Engineer: The target is a DUF721 domain-containing protein from the Bacteroidota/Chlorobiota group, possibly just one domain of it, and the binder is a nanobody.

Target sequence: MTSNNENSLKDVLQMLFDSYGWTEKMDGIRVVNLWEKVVGGIIAKHTTNKYVKDGIFYVAVDSSVLRNELYMKRSSIVKELNDEMGKKVIKEIIFN

Starting nanobody, numbered sequentially along the chain: QVQLQESGGGLVQAGGSLRLSCTASGRTSSIMYMGWFRQAPGKEREFVATVIVATGLTDYADSVKGRFTISRDNAKNTVYLQMNSLKPEDTAVYYCAALRGIRLDTPEDADYWGQGTQVTVSS

Modelled complex:
Amino acid sequence: MTSNNENSLKDVLQMLFDSYGWTEKMDGIRVVNLWEKVVGGIIAKHTTNKYVKDGIFYVAVDSSVLRNELYMKRSSIVKELNDEMGKKVIKEIIFN
Amino acid sequence: QVQLQESGGGLVQAGGSLRLSCTASGRTSSIMYMGWFRQAPGKEREFVATVIVATGLTDYADSVKGRFTISRDNAKNTVYLQMNSLKPEDTAVYYCAALRGIRLDTPEDADYWGQGTQVTVSS
């Protein structure tokens, strides 16, 4: 007797969820590692923290004037990061 | 829509100093970076220095750190490159560049270029 179709479907869905969770974590790490390539050395040097959670990229910088400049360009930064990933990984960026 | 005008190039002895200027005119209000690149004969244009104009934050090529200083006068839409302790290897055409975008590391990043000014350092 082969396995129940309901049980097989649940097993496949669980494997897909596990794989998606791993991919999401790895994609977040890759986005964080792309930060300097996208924004350049000045902005990277003045970045004090960065991480991705739930598709949101959180970035802290040590200058309020720089933070304002980055906020005004946030849509282009998101686009460039996703372009470098080859897919939409982040949906917004928040500057602290 | 942005014009860049360099000045200050010339001939100087090794160990000497020069100050380059670059003034931006036109639709300058959203320029994020201004900076300097240089091109020696037979070589590719290379990064020298840049500044984020709103913040005054700067970066330099390793070959010029400690000898060159970029600064800005936002009221005049002007950046300066103070070049001290000049070496024959600094001989090049120096180009001002400006960028509205987020990163100015390579020549391909720049939106606008000046005409260039010759700097010649004799031994």

Where is the site?

Analyst: It is mostly helical. The target's Val39, Ile42, Ile43, Val65, Leu66 and Ile77 offer nonpolar surface, alongside His46, Glu69, Lys73 and Glu80. All structures and outcomes here are computed, with no measurement behind them.

Engineer: What does Gly101→Asp/Arg103→Gly do in the nanobody's CDR3?

Analyst: Gly101 grazes the target's Lys73, while Arg103 lies along Val38 to Gly40 and hydrogen-bonds to the backbone of Lys37 and Val38. The model finds this variant much less likely to bind. Asp101 bonds to the target's Ser76, but Gly103 makes only faint contact. Losing arginine's long side chain probably hurts, though Asp101 may contribute.

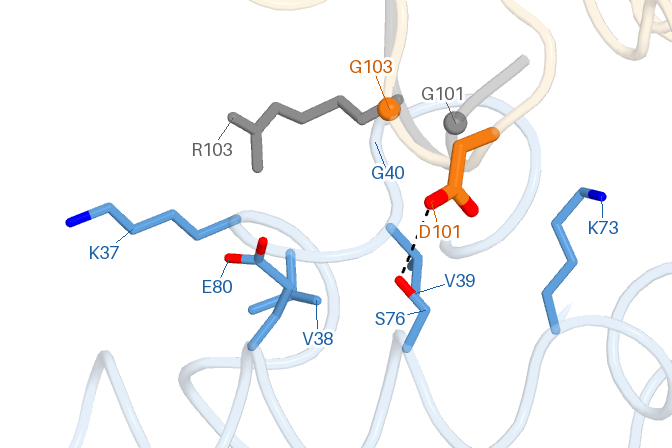
Arg103→Gly and Gly101→Asp near the target's Lys37 to Gly40, Lys73 and Ser76, with old side chains gray, new ones orange and target residues blue. In every panel, a dashed line is a polar contact in that particular model; only those that persist from model to model count as bonds in the text.

Engineer: And Leu57→Tyr/Asp105→Glu?

Analyst: Leu57, in CDR2, rests on the target's Ile42 and His46; Asp105, in CDR3, skims Gly40 and Gly41. The pair is more likely to bind, by the model, and becomes the working design. Tyr57 meets the target's His46, Ser63 and Leu66 and hydrogen-bonds to Asp62. Glu105 bonds to the target's Gly41 backbone, and Arg103 gains a salt bridge to its Glu80. Longer reach at either mutated position may explain the gain.

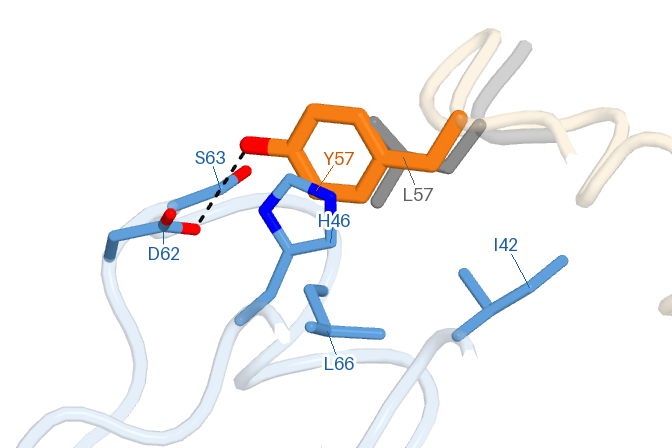
Leu57→Tyr with the target's Ile42, His46, Asp62, Ser63 and Leu66.

Engineer: How about Ser30→Gln/Ile52→Val?

Analyst: Ser30, in CDR1, has no lasting contact, and Ile52, in CDR2, leans on the target's Ile42. Predicted binding becomes less likely. Gln30 stays free and Val52 keeps the same partner, so the contacts offer no clear explanation.

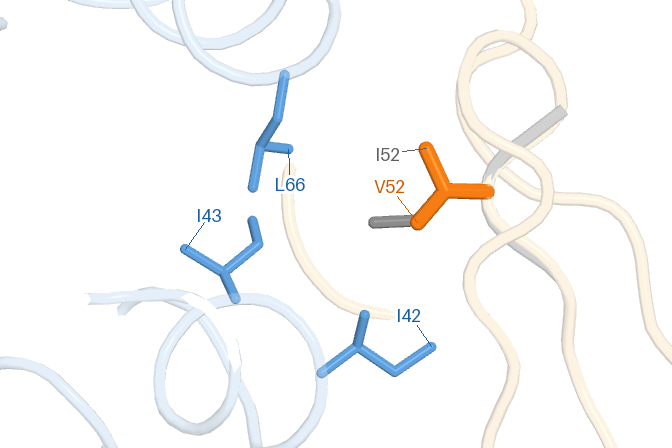
Ile52→Val beside the target's Ile42, Ile43 and Leu66.

Engineer: What about Tyr57→Gly/Asp59→Tyr?

Analyst: Tyr57 spans the target's His46 to Leu66 patch, and Asp59 touches its Ile42. This variant is far less likely to bind in the model, which cannot place it reliably. Removing one ring may leave a gap, or adding the other may crowd the interface.

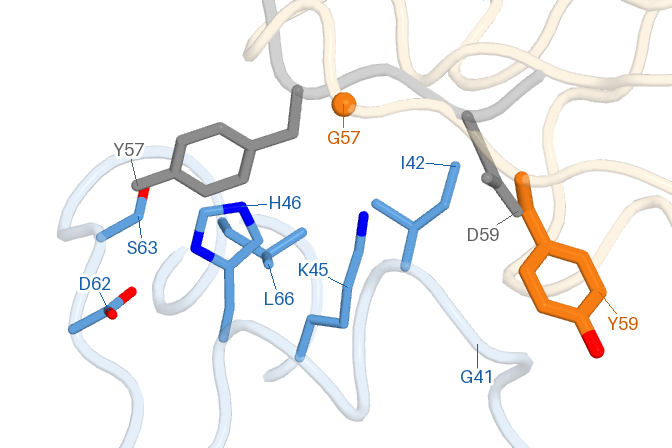
Tyr57→Gly and Asp59→Tyr near the target's Ile42, His46 and Leu66.

Engineer: Suppose we take Thr55→Tyr/Asp59→Tyr.

Analyst: Thr55 sits against the target's Val65 and Leu66, and Asp59 against Ile42. By the model, binding is much less likely. Tyr55 bonds to the target's Glu69 and Tyr59 reaches Gly41, but the nanobody's Met32, Ala54 and Tyr57 each lose an existing contact. The rings seem to shift their neighbors.

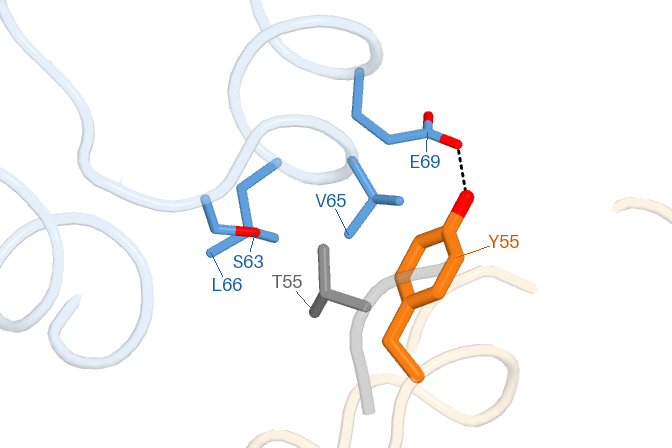
Thr55→Tyr with the target's Ser63, Val65, Leu66 and Glu69.

Engineer: What happens with Asp59→Glu/Arg103→Tyr?

Analyst: Asp59 contacts the target's Ile42, while Arg103 bonds to its Val38 backbone and Glu80. The predicted chance of binding falls sharply, and no dependable arrangement emerges. Tyrosine cannot form that salt bridge, which may be part of the cause.

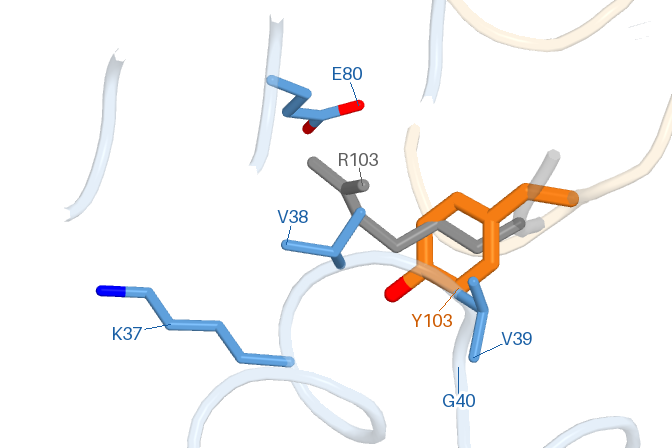
Arg103→Tyr beside the target's Lys37 to Gly40 and Glu80.

Engineer: And Asp59→Pro/Gly101→Arg?

Analyst: Asp59 lies by the target's Ile42, and Gly101 brushes its Lys73. The model rates this much less likely to bind and leaves its position uncertain. Proline may strain the backbone, or arginine may be unwelcome beside a lysine.

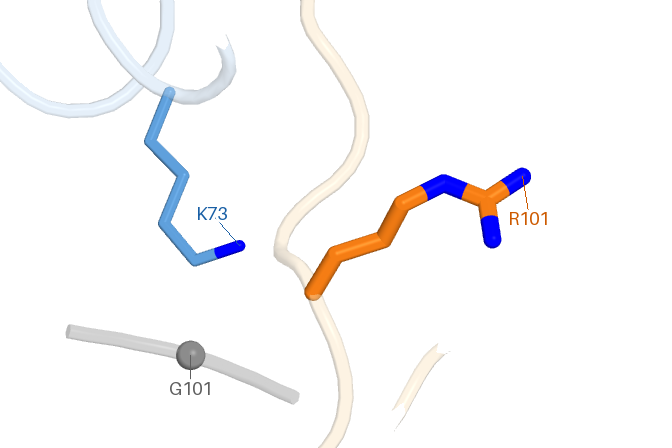
Gly101→Arg near the target's Lys73, with the variant overlaid on the working design's pose.

Engineer: How does Tyr57→Glu/Glu105→Leu fare?

Analyst: Tyr57 hydrogen-bonds to the target's Asp62, and Glu105 to its Gly41 backbone. The variant is far less likely to bind, by the model. Both bonds vanish: Glu57 touches the target's Ile42 and His46, and Leu105 just skims Gly40. An acid near Asp62 could be unfavorable, and leucine's side chain cannot hydrogen-bond.

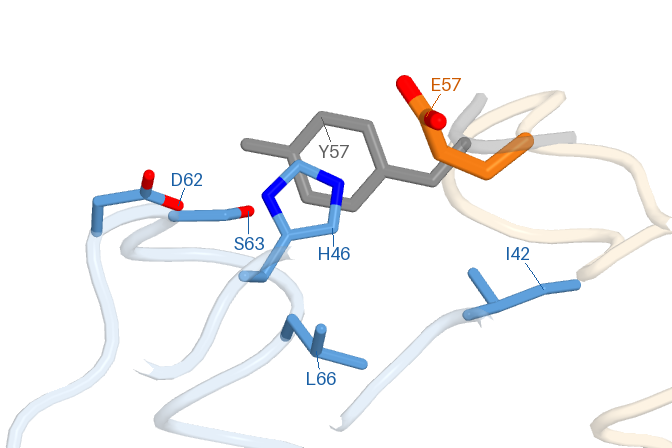
Tyr57→Glu with the target's Ile42, His46, Asp62, Ser63 and Leu66.

Engineer: What of Ser30→Gly/Glu105→Ser?

Analyst: Ser30 has no regular partner, while Glu105 meets the target's Gly40 and Gly41. The predicted likelihood of binding is about unchanged, so the working design stays. Gly30 grazes the target's Lys73 and Ser105 loses contact, suggesting that the glutamate's bond is dispensable here.

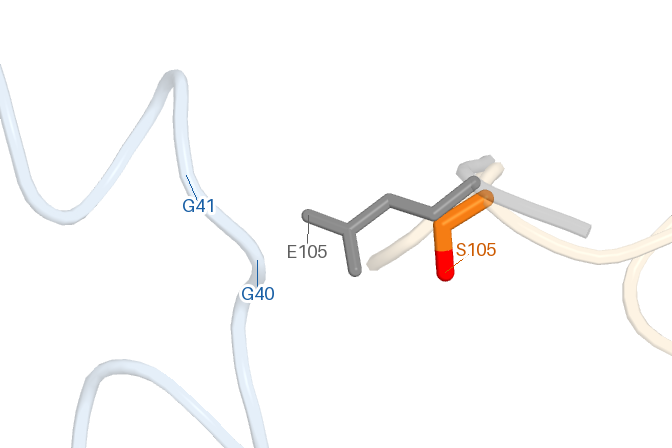
Glu105→Ser beside the target's Gly40 and Gly41.

Engineer: And Gly101→Tyr/Arg103→Ser?

Analyst: Gly101 lightly touches the target's Lys73; Arg103 links its Val38 and Glu80. Binding becomes much less likely in the model. Tyr101 bonds to the target's Ser76 and Glu80, while Ser103 keeps only Val39. The new bonds apparently cannot offset losing the arginine, the flexible glycine, or both.

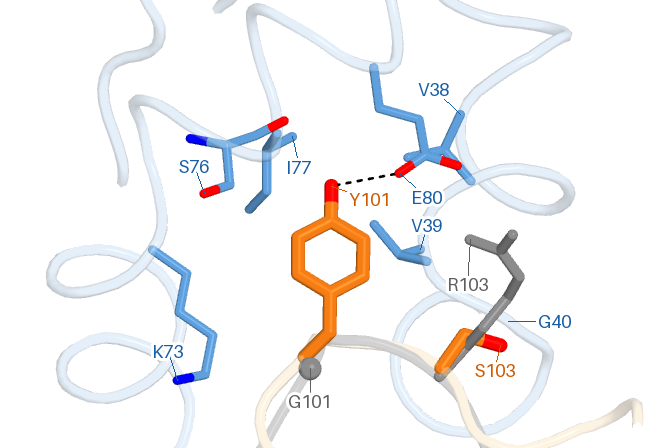
Arg103→Ser and Gly101→Tyr near the target's Val39, Ser76 and Glu80.

Engineer: What does Leu99→Thr/Ile102→Val do?

Analyst: Leu99 makes no persistent contact, while Ile102 nestles among the target's Val39, Ile43, Lys73 and Ile77. The model makes this variant more likely to bind, and it becomes the working design. Thr99 stays off the target, Val102 gives up Ile43, and the nanobody's Tyr57 loses Asp62 and Leu66. The contacts do not explain the gain; perhaps CDR3 sits more comfortably.

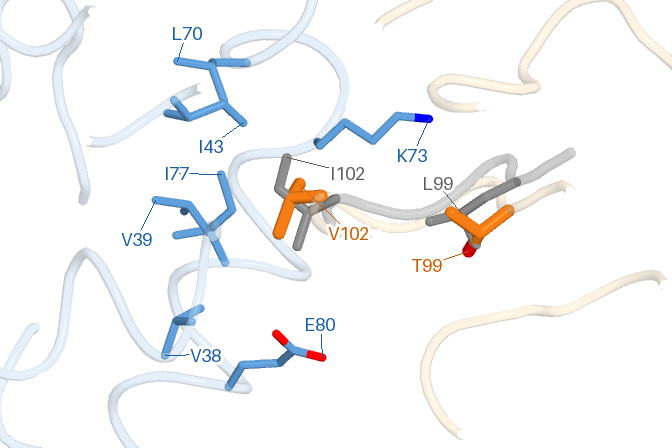
Ile102→Val and Leu99→Thr with the target's Val39, Ile43, Lys73 and Ile77.

Engineer: How about Tyr57→Val/Val102→Asn?

Analyst: Tyr57 now meets the target's Ile42, His46 and Ser63, and Val102 its Val39, Lys73 and Ile77. This pair is far less likely to bind, by the model, with no trustworthy placement. Asparagine probably suits that greasy patch poorly, and valine may be too short at 57.

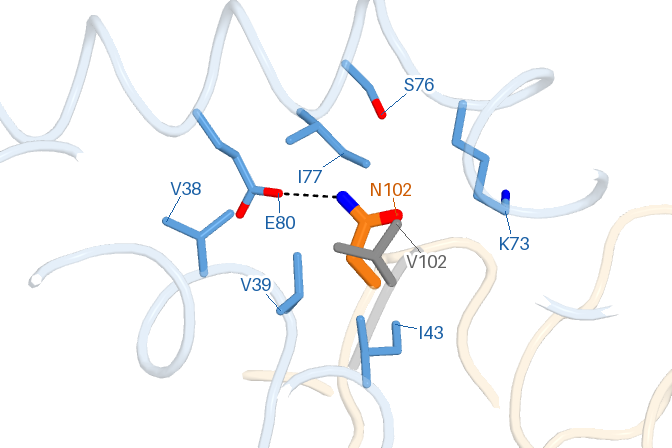
Val102→Asn among the target's Val39, Ile43, Lys73 and Ile77.

Engineer: And Tyr33→Val/Tyr57→Gln?

Analyst: Tyr33, in CDR1, skims the target's Val39, Ile42 and Ile43, while Tyr57 rests on Ile42, His46 and Ser63. The model finds binding about as likely as before, so neither mutation is kept. Val33 loses contact and Gln57 hydrogen-bonds to the target's His46. A long, neutral side chain seems able to replace the ring.

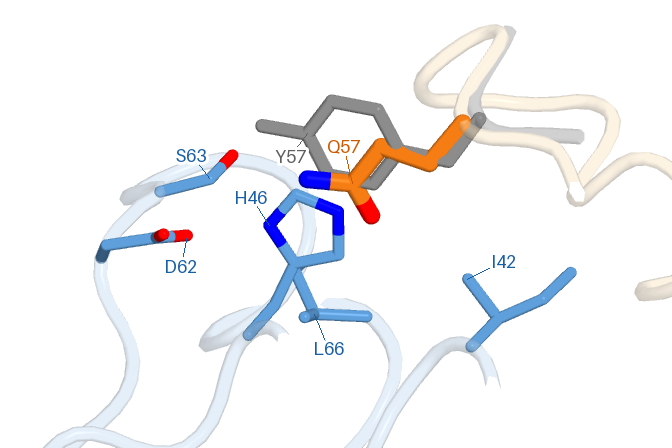
Tyr57→Gln near the target's Ile42, His46 and Ser63.

Engineer: What about Ile52→Glu/Thr55→Tyr?

Analyst: Ile52 covers the target's Ile42 and Ile43, and Thr55 its Val65 and Leu66. Predicted binding is much less likely. Glu52 moves to Leu66, Tyr55 keeps only Val65, and the nanobody's Arg100 loses its backbone bond to the target's Lys73. Charge on a nonpolar surface and bulk at 55 are both plausible causes.

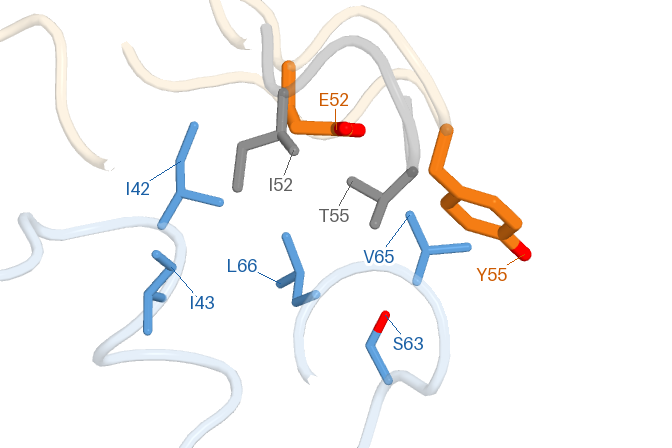
Ile52→Glu and Thr55→Tyr with the target's Ile42, Ile43, Val65 and Leu66.

Engineer: Suppose it is Ser30→Phe/Tyr33→Val.

Analyst: Ser30 now makes a backbone hydrogen bond to the target's Lys73, and Tyr33 has only glancing contacts. The modelled chance of binding holds roughly level, leaving the working design in place. Phe30 merely brushes that lysine and Val33 stands clear, so both positions look peripheral.

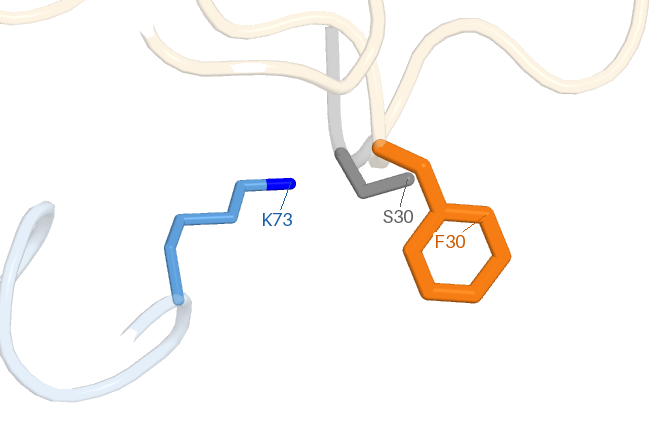
Ser30→Phe beside the target's Lys73.

Engineer: And Thr55→Arg/Tyr57→Thr?

Analyst: Thr55 touches the target's Val65 and Leu66; Tyr57 touches Ile42, His46 and Ser63. By the model, the variant is much less likely to bind. Arg55 bonds to the target's Ser63 but leaves Val65, and Thr57 retains only Ile42. Position 55 may be overfilled and 57 underfilled.

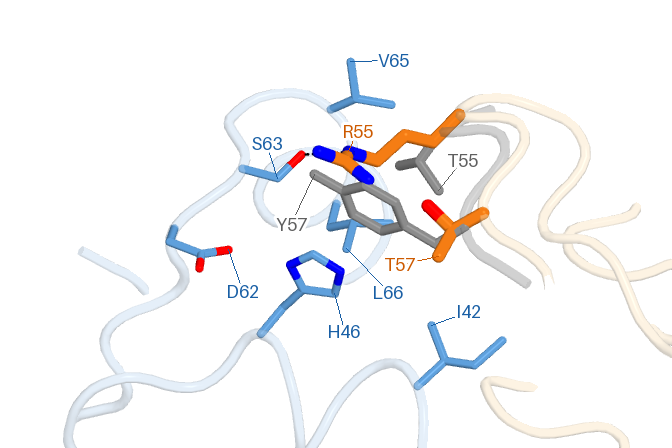
Thr55→Arg and Tyr57→Thr near the target's Ile42, His46, Ser63, Val65 and Leu66.

Engineer: How does Arg100→Asn/Arg103→Tyr do?

Analyst: Arg100 bonds through its backbone to the target's Lys73, and Arg103 holds its Val38 and Glu80. The model considers this less likely to bind. Asn100 preserves the backbone bond, whereas Tyr103 lies on the target's Val39 and Gly40 without arginine's polar links, making 103 the likelier cause.

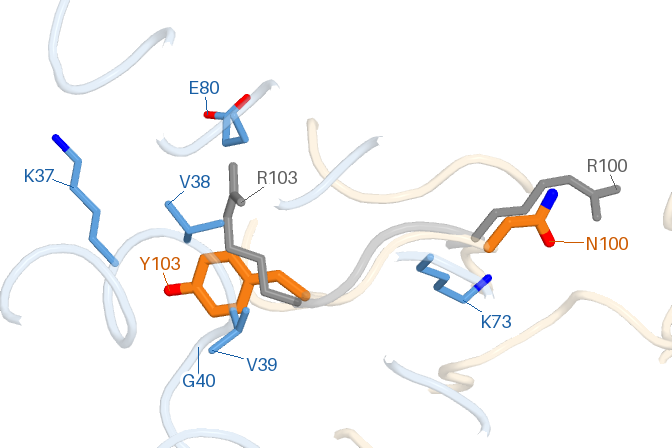
Arg103→Tyr and Arg100→Asn with the target's Val38 to Gly40, Lys73 and Glu80.

Engineer: What about Ser30→Asp/Arg103→Trp?

Analyst: Ser30 bonds to the target's Lys73, and Arg103 to its Val38 and Glu80. Binding is less likely, according to the model. Asp30 keeps the backbone bond, but Trp103 only lies against the target's Val39 and Gly40, and the nanobody's Glu105 loses its contacts. A ring seems an incomplete substitute for arginine.

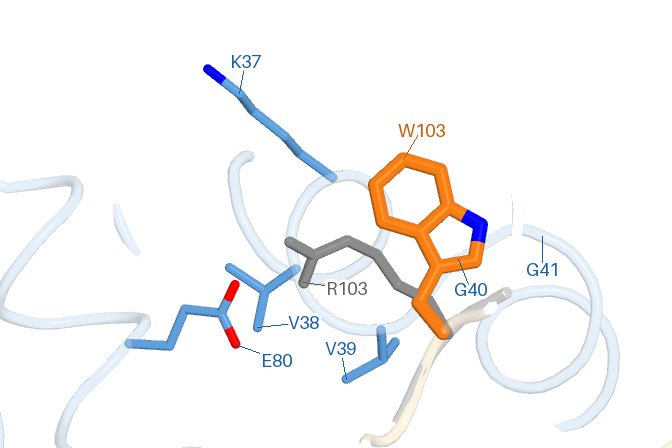
Arg103→Trp near the target's Val38 to Gly41 and Glu80.

Engineer: And Tyr57→Leu/Val102→Ile?

Analyst: Tyr57 meets the target's Ile42, His46 and Ser63, and Val102 its Val39, Lys73 and Ile77. Restoring these starting residues leaves binding about equally likely in the model, and the working design stands. Leu57 keeps Ile42 and His46, Ile102 regains Ile43, and the nanobody's Asp59 forms a salt bridge with the target's Lys45. This hints that the earlier gains owe something to Thr99 and Glu105, though neither appears as a lone mutation.

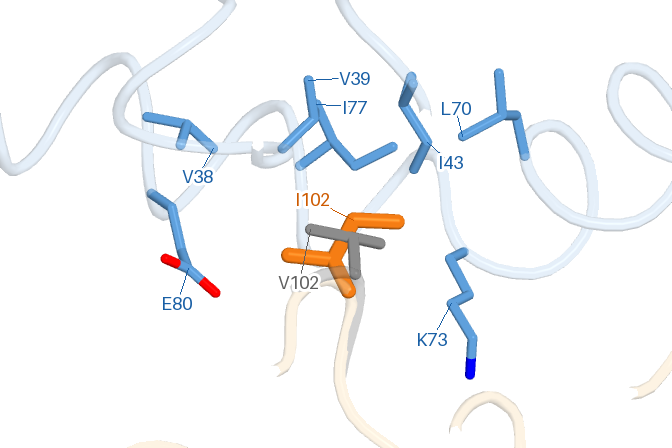
Val102→Ile among the target's Val39, Ile43, Lys73 and Ile77.

Engineer: Which design is best overall?

Analyst: The one carrying Leu57→Tyr/Leu99→Thr/Ile102→Val/Asp105→Glu. By the model, it is far more likely to bind than the start, with a confidently predicted interface.

Final nanobody: QVQLQESGGGLVQAGGSLRLSCTASGRTSSIMYMGWFRQAPGKEREFVATVIVATGYTDYADSVKGRFTISRDNAKNTVYLQMNSLKPEDTAVYYCAATRGVRLETPEDADYWGQGTQVTVSS

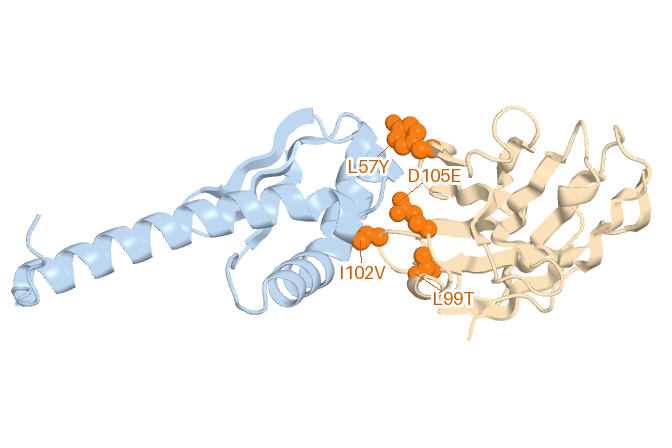
The final complex, with the target pale blue, the nanobody pale orange and side chains that differ from the start as orange spheres.

Engineer: So what does this target want from a binder?

Analyst: Because the mutations come in pairs, each preference is an inference. In CDR3, the predictions favor arginine at 103, joining the target's Val38 backbone and Glu80, and valine or isoleucine at 102, against its Val39 and Ile77. They also favor keeping Gly101, Thr99 and Glu105, though serine is tolerated at 105.

In CDR2, they favor Ile52 and Asp59 by the target's Ile42, a compact threonine at 55 by its Val65 and Leu66, and tyrosine, leucine or glutamine at 57, long and neutral enough to suit its His46. The nanobody's positions 30 and 33 look forgiving.

The predictions argue against replacing Arg103, Gly101 or Asp59, adding bulk at 55, placing short or acidic residues at 57, and putting polar groups at 52 or 102.